Side-chain changes in a minibinder against the Prevotella toxin RelE

The binder covers a mostly helical surface of the addiction module toxin RelE from Prevotella, where hydrophobic side chains lie among lysines, arginines and aspartates. The binder has 67 residues and meets this surface with its third and fourth helices. All structures and binding effects described here are computed, and experiments would be needed to confirm them.

Target sequence: MKWNVEFTKEFLRMAKPLWKRYRSLMDDLDEFRKSLTDDPFQGVVLQPGIRKIRMAIKSKGGGKSKGARIITLTFAVDEEKAKVVLLLIYDHNQADTVDRKMVKIVAQRLGYDVDDLQDEGKTK

Starting binder sequence: MTNDEVVRFILNPETSLDEIERVLEQLSIEDIFEVYFRVKERQGDEARFAAIKKAFEAVLDRKARRQ

Folding the sequences together gives this model.
Amino acid sequence: MKWNVEFTKEFLRMAKPLWKRYRSLMDDLDEFRKSLTDDPFQGVVLQPGIRKIRMAIKSKGGGKSKGARIITLTFAVDEEKAKVVLLLIYDHNQADTVDRKMVKIVAQRLGYDVDDLQDEGKTK
Amino acid sequence: MTNDEVVRFILNPETSLDEIERVLEQLSIEDIFEVYFRVKERQGDEARFAAIKKAFEAVLDRKARRQ
Repeated sequence: MKWNVEFTKEFLRMAKPLWKRYRSLMDDLDEFRKSLTDDPFQGVVLQPGIRKIRMAIKSKGGGKSKGARIITLTFAVDEEKAKVVLLLIYDHNQADTVDRKMVKIVAQRLGYDVDDLQDEGKTK
Repeated sequence: MTNDEVVRFILNPETSLDEIERVLEQLSIEDIFEVYFRVKERQGDEARFAAIKKAFEAVLDRKARRQ
């Protein structure tokens, strides 16, 4: 199953300063998106349907541990709703702790109801 | 033009690289990122996409210098 990966306006706004500093970022995000279309169930589960995934920033160095953190929302209702939403991105040194309440607030501002999120179990 | 219209315009094989740059100049950096990923997802010709990618990079570099 190939997952549809959607970039949110908030994600892209946060990506801009990282891109200015680390010019590999667009290529890194291309590879990251490709890996998510094959398997979005990576990284650490913060709650059902919400994950934190590490991504290396090649021009920064230091692999995934020194790279970016990406917060994803997973929708798995049917083929048209089977998608992964990229909600937030930040450098590992900006914050290592993302408050789940903050994720819900940002998701709600973008029009996502995190209480309607489904994990991988019901749509496969 | 909406981002959907820009994506379709860039995917049209008759659209020149100069026309692509002119349309991208009208977008915010964030919108250019969105359009880029949507074009990459749909553009199957690797050689054409490589040329399109250089147009994206040129516009992004110019816009980054304005900030």

Each trial mutates the current lead, initially the starting design, and is compared with it.

Trial 1 makes F37->I in helix 3, and with it installed the binder is predicted to be far inferior. The original phenylalanine lies against target F7, M26, L29 and D30 and forms a backbone hydrogen bond with target R33. The variant cannot be placed on the target with confidence, so its contacts are unknown. Isoleucine is also hydrophobic, but it is shorter and branches next to the backbone, a shape that may fit this site poorly. The mutation is dropped.

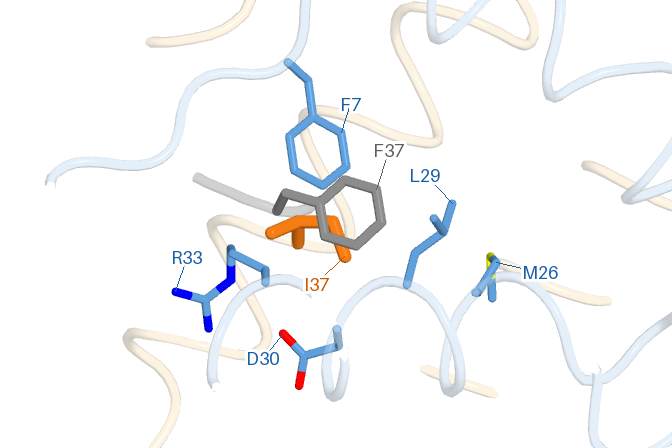
F37->I beside target F7, M26, L29, D30 and R33, with the old side chain gray, the new one orange and target residues blue, as in all close-ups. Here and below, any dashes link polar atoms that lie close in one sampled model; the text goes by what most predictions agree on, which may be fewer bonds.

In trial 2, the modelled interface after F33->Y is much less stable. Binder F33, in helix 3, nestles among target L12, A15, K16, W19 and M26, and the tyrosine variant has no reliable bound structure. Only a hydroxyl is added, which suggests that this largely nonpolar pocket lacks either room or a hydrogen-bond partner for it. Phenylalanine stays.

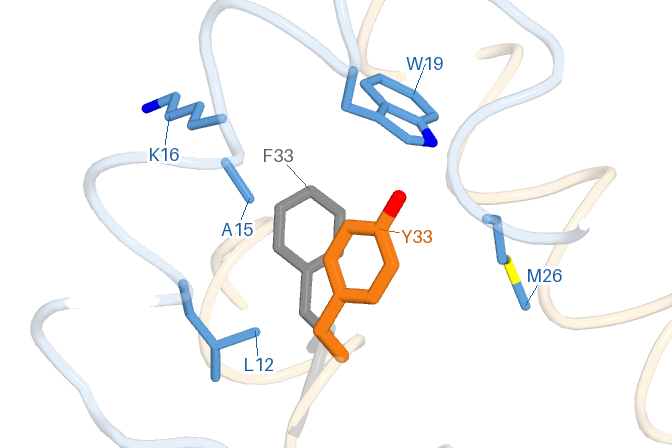
F33->Y among target L12, A15, K16, W19 and M26.

Trial 3 tests F33->K, which seems to hurt predicted binding severely. Again no dependable complex emerges. Lysine gives up the ring and would bring a positive charge into the same hydrophobic pocket, near target K16, and either change could account for the loss. The starting design remains the current lead.

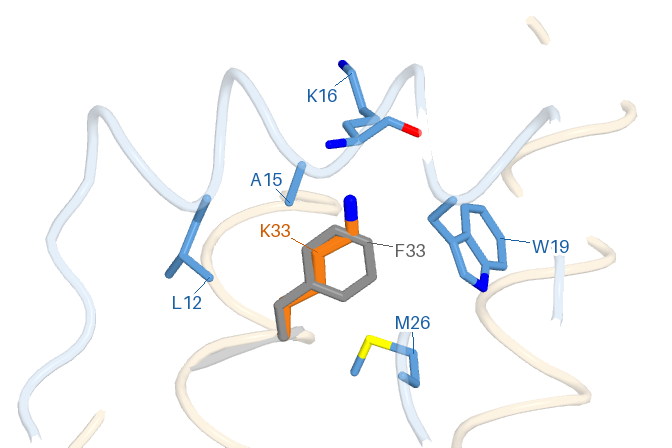
F33->K laid onto the earlier design's pose, with target L12, A15, K16, W19 and M26.

Trial 4 evaluates E41->Y, and the result is expected to bind far more loosely than the current lead. The glutamate, in helix 3, forms a salt bridge with target R33. Tyrosine still rests against that arginine but cannot balance its charge. Binder F37 also loses its backbone hydrogen bond with R33, and binder E30 no longer lies snugly against target K16. Loss of the ion pair is the likeliest cause, and E41 is retained.

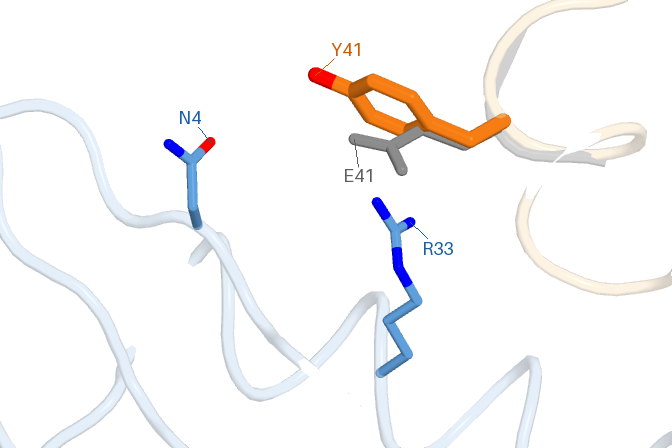
E41->Y near target N4 and R33.

With Y36->F and K53->E installed in trial 5, the binder is predicted to be inferior. Y36, in helix 3, touches target M26 and D30 and hydrogen-bonds to the latter, whereas phenylalanine keeps only the M26 contact. In helix 4, the salt bridge from K53 to target D27 gives way to two negative charges close together. The backbone hydrogen bond between binder F37 and target R33 also disappears. Both mutations remove a partner for a target aspartate, but their separate costs are unknown, and neither is kept.

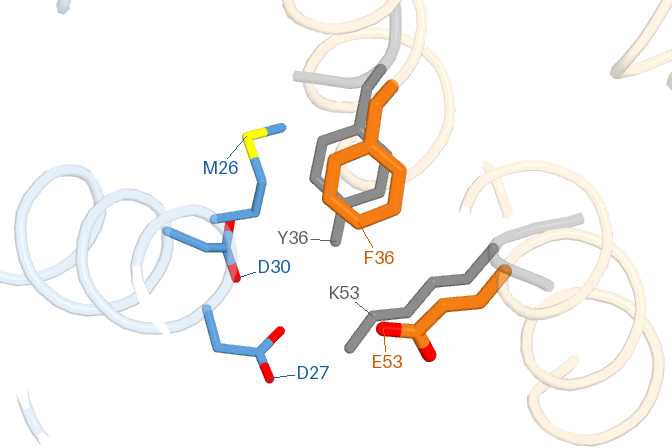
Y36->F and K53->E opposite target M26, D27 and D30.

After E30->L in trial 6, the computed interface is far less stable. Binder E30, in helix 3, lies along target L12, R13 and K16 and forms a salt bridge with K16. Leucine keeps the contacts with L12 and R13 but loses K16. Binder L60 now reaches target M26, while binder F37 loses its contacts with target M26 and D30 and its hydrogen bond with R33. Leaving K16 unpaired and disturbing the fit around F37 may both contribute. The mutation is discarded.

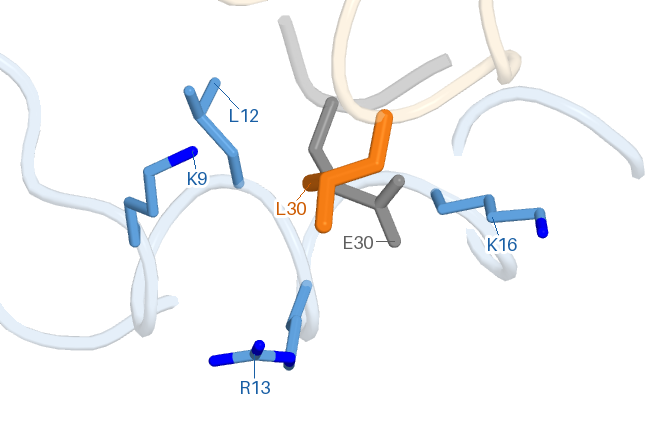
E30->L next to target K9, L12, R13 and K16.

Trial 7 combines I29->A with K53->N, and the pair appears to hurt predicted binding badly. In the current lead, I29 of helix 3 leans on target K16, and K53 pairs with target D27. Alanine offers less nonpolar surface, and asparagine is short and uncharged. The variant has no trustworthy placement, and the loss cannot be assigned to either mutation. Both are dropped.

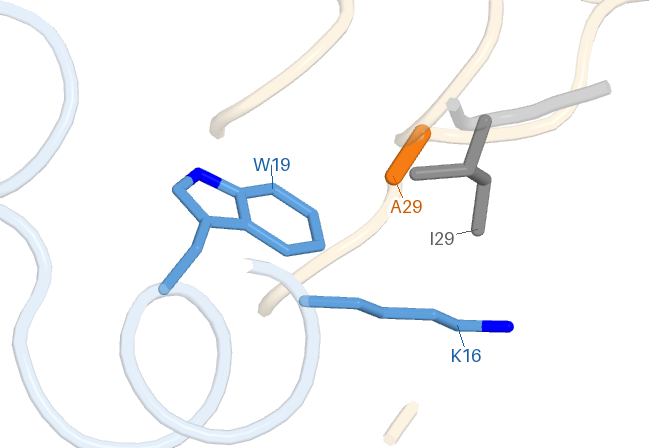
I29->A beside target K16 and W19.

Trial 8 evaluates E30->Y together with F33->N, giving a binder expected to be much looser than the current lead. Its position on the target is uncertain. Tyrosine removes the charge that pairs with target K16, and asparagine puts a small polar group where a ring sat between target L12, W19 and M26. The earlier results at position 33 suggest that the second change could suffice, though it is not tested alone. Neither is carried forward.

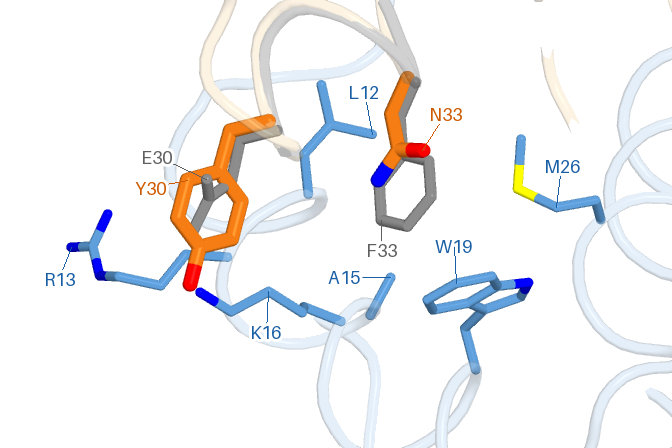
F33->N and E30->Y laid onto the earlier design's pose, with target L12, R13, A15, K16, W19 and M26.

With E30->P and Q67->E installed in trial 9, the binder is predicted to be superior. Proline keeps the contacts with target L12 and R13 and gives up those with K16. At the binder's C-terminus, Q67 only grazes target K20, whereas E67 forms a salt bridge with K16. The lysine therefore still has an acidic partner, which may explain why this variant fares differently from E30->L. Proline might also sit more compactly against the target than leucine does. Neither mutation can be credited alone, and both enter the new current lead.

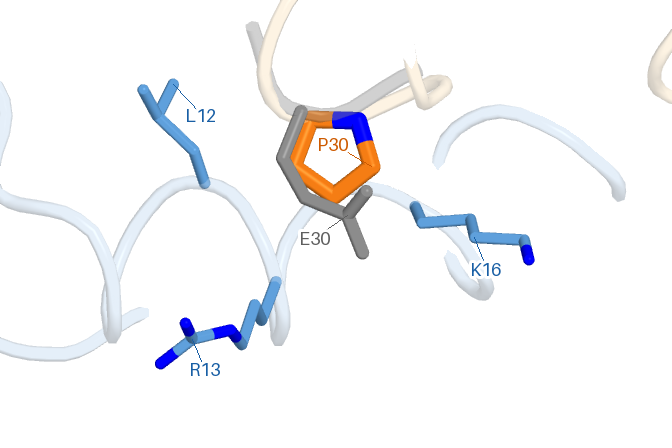
E30->P against target L12, R13 and K16.

In trial 10, the modelled interface after F33->I is much less stable. The variant yields no credible complex, although isoleucine is as nonpolar as the ring it replaces. Together with the tyrosine and lysine results, this implies that the pocket formed by target L12, A15, K16, W19 and M26 selects for shape as well as hydrophobicity. F33 is again retained.

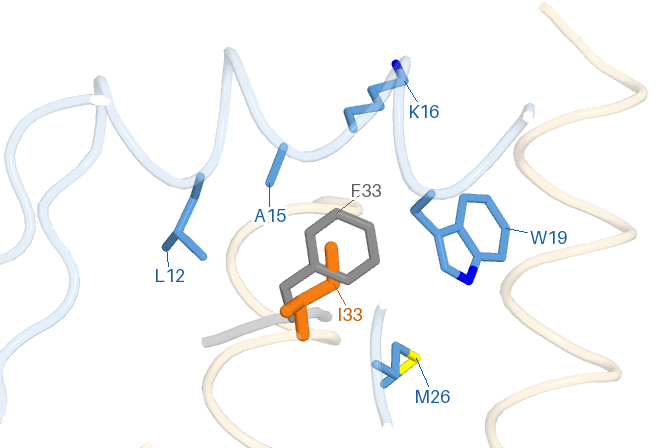
F33->I among target L12, A15, K16, W19 and M26.

Trial 11 tests E34->Y, which seems roughly neutral for predicted binding. The glutamate, in helix 3, has only a glancing contact with target L12, while tyrosine settles against it. Meanwhile, binder F37 loses its backbone hydrogen bond with target R33. The added packing apparently brings no net advantage in this design, and the current lead is unchanged.

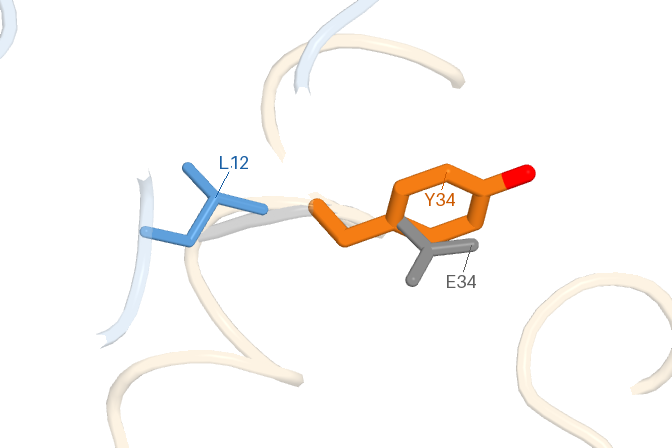
E34->Y beside target L12.

Trial 12 evaluates Y36->K, and the resulting binder is expected to be far looser than the current lead. The tyrosine rests on target M26 and hydrogen-bonds to target D30. Lysine might seem suited to the nearby aspartates, yet the variant has no well-defined binding mode. A flexible charged chain probably cannot replace a ring that both covers the methionine and holds a hydroxyl in position. Y36 stays.

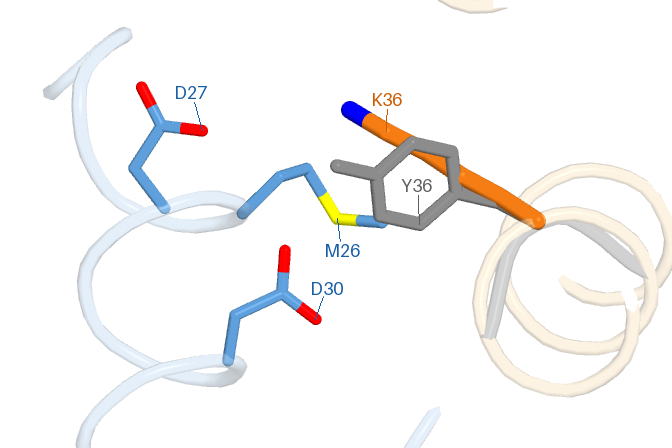
Y36->K laid onto the earlier design's pose, with target M26, D27 and D30.

With A64->Q installed in trial 13, the binder is predicted to be inferior. The alanine, in helix 4, sits against target W19 and K20. Glutamine keeps both contacts and adds hydrogen bonds to the K20 backbone and to target R23. Binder D31 and E34 also gain salt bridges with target K9, while F37 loses its backbone hydrogen bond with target R33. These contacts do not readily explain the decline, and they show that added polar bonds need not improve a prediction. The mutation is not kept.

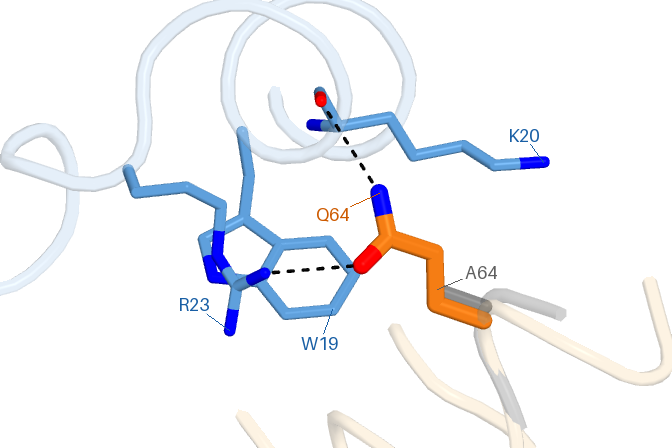
Q64 replacing A64 near target W19, K20 and R23.

After F37->L in trial 14, the computed interface is more stable. Leucine keeps the contacts with target F7, L29 and D30 and the backbone hydrogen bond with R33, losing only M26. Elsewhere, binder D31 pairs with target K9, and binder Y36 and K40 gain a hydrogen bond and a salt bridge, respectively, with target D27. A smaller side chain may let helix 3 settle into a better position. Size cannot be the whole explanation, since isoleucine fares so poorly in trial 1, albeit in an earlier design. Leucine, like phenylalanine, branches one carbon farther from the backbone, which may suit both the site and the helix. This variant becomes the current lead.

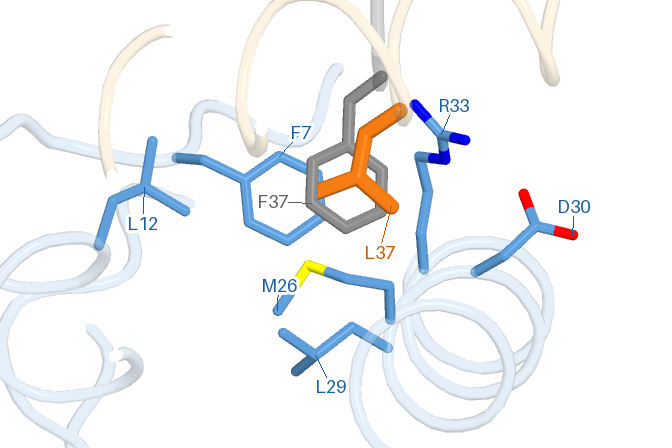
F37->L among target F7, L12, M26, L29, D30 and R33.

Trial 15 pairs E34->F with Y36->D, which together seem to damage predicted binding heavily. In the current lead, E34 lies against target L12, and Y36 covers target M26 while hydrogen-bonding to D27. No convincing complex is obtained for the variant. Aspartate would remove the ring and put a negative charge near target D27 and D30, making it the likelier culprit, but the two effects are not separated. Both mutations are dropped.

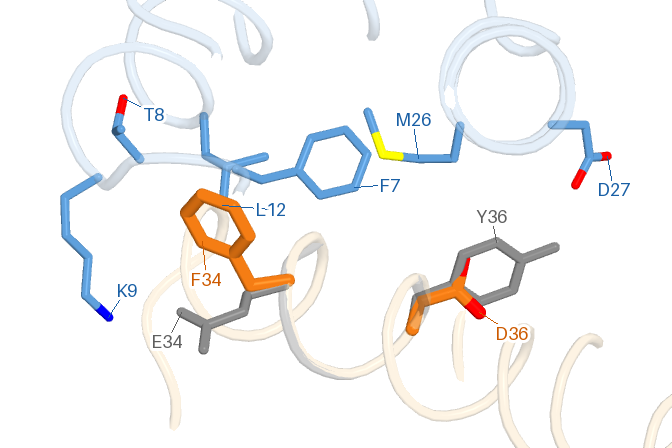
E34->F and Y36->D laid onto the earlier design's pose, with target F7, T8, K9, L12, M26 and D27.

Trial 16 evaluates E34->Y again, now alongside L37, and the binder is expected to be tighter than the current lead. Tyrosine takes over the contact with target L12, and binder R38 newly rests on target F7 and hydrogen-bonds to the backbone of target V5. Lost in exchange are the contact of binder F33 with target A15, the backbone hydrogen bond of L37 with target R33, and a salt bridge from K40 to target D30. The design differs from that of trial 11 only at position 37, so leucine there plausibly allows the tyrosine and R38 to fit productively. The mutation joins the current lead.

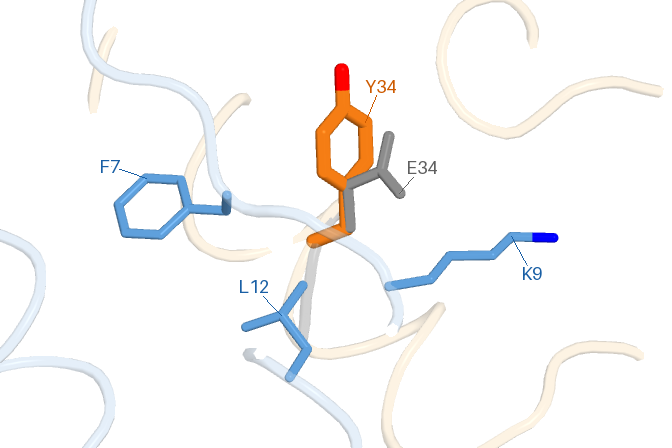
E34->Y near target F7, K9 and L12.

With D61->E installed in trial 17, the binder is predicted to be about equivalent. Either acid at this helix 4 position forms a salt bridge with target R23, and binder F33 regains its contact with target A15. The pairing appears to tolerate the extra methylene without benefiting from it, so D61 is retained.

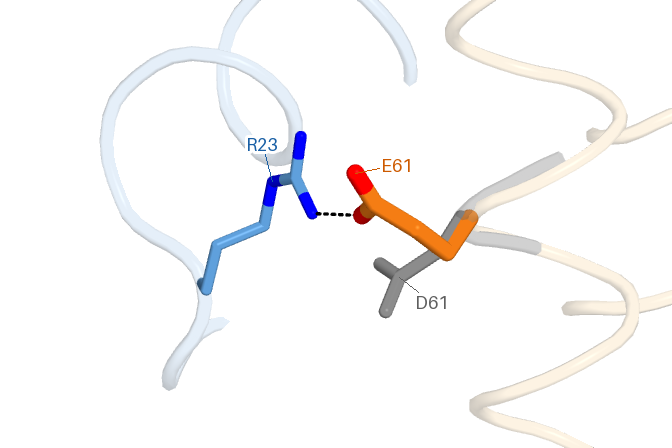
D61->E opposite target R23.

The best design overall is that of trial 16, which carries E30->P, E34->Y, F37->L and Q67->E. Its interface is modelled with confidence, and it is predicted to bind far better than the starting design.

Final binder sequence: MTNDEVVRFILNPETSLDEIERVLEQLSIPDIFYVYLRVKERQGDEARFAAIKKAFEAVLDRKARRE

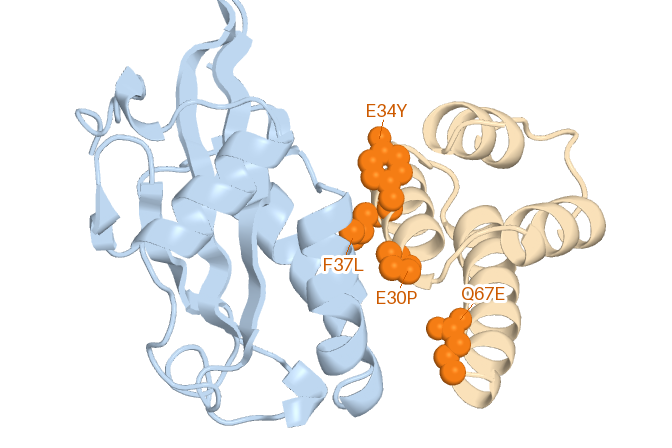
The final complex, with the target pale blue, the binder pale orange and the side chains that differ from the start shown as orange spheres.

For this target, the predictions favor a closely fitted hydrophobic center supplied by helix 3. Binder position 33 is best left as phenylalanine against target L12, K16, W19 and M26. Position 37 favors leucine against target F7, M26, L29 and D30, and with that leucine present, tyrosine at 34 is preferred over glutamate against target L12. Position 36 favors tyrosine, whose ring covers M26 while its hydroxyl reaches an aspartate. Binder I29, L60 and A64 gather around target W19, with alanine preferred to glutamine at 64.

Around this center, the predictions favor complementary charges. Binder E41 pairs with target R33, either acid at 61 with R23, and K40 and K53 with D27. Target K16 appears to need an acidic partner, supplied by E30 or, in the preferred combination, by E67 with proline at 30. The models argue against isoleucine at 33 or 37, polar or charged groups at 33, charged replacements at 36, acids facing D27, and trading a salt bridge for nonpolar contact without replacing it.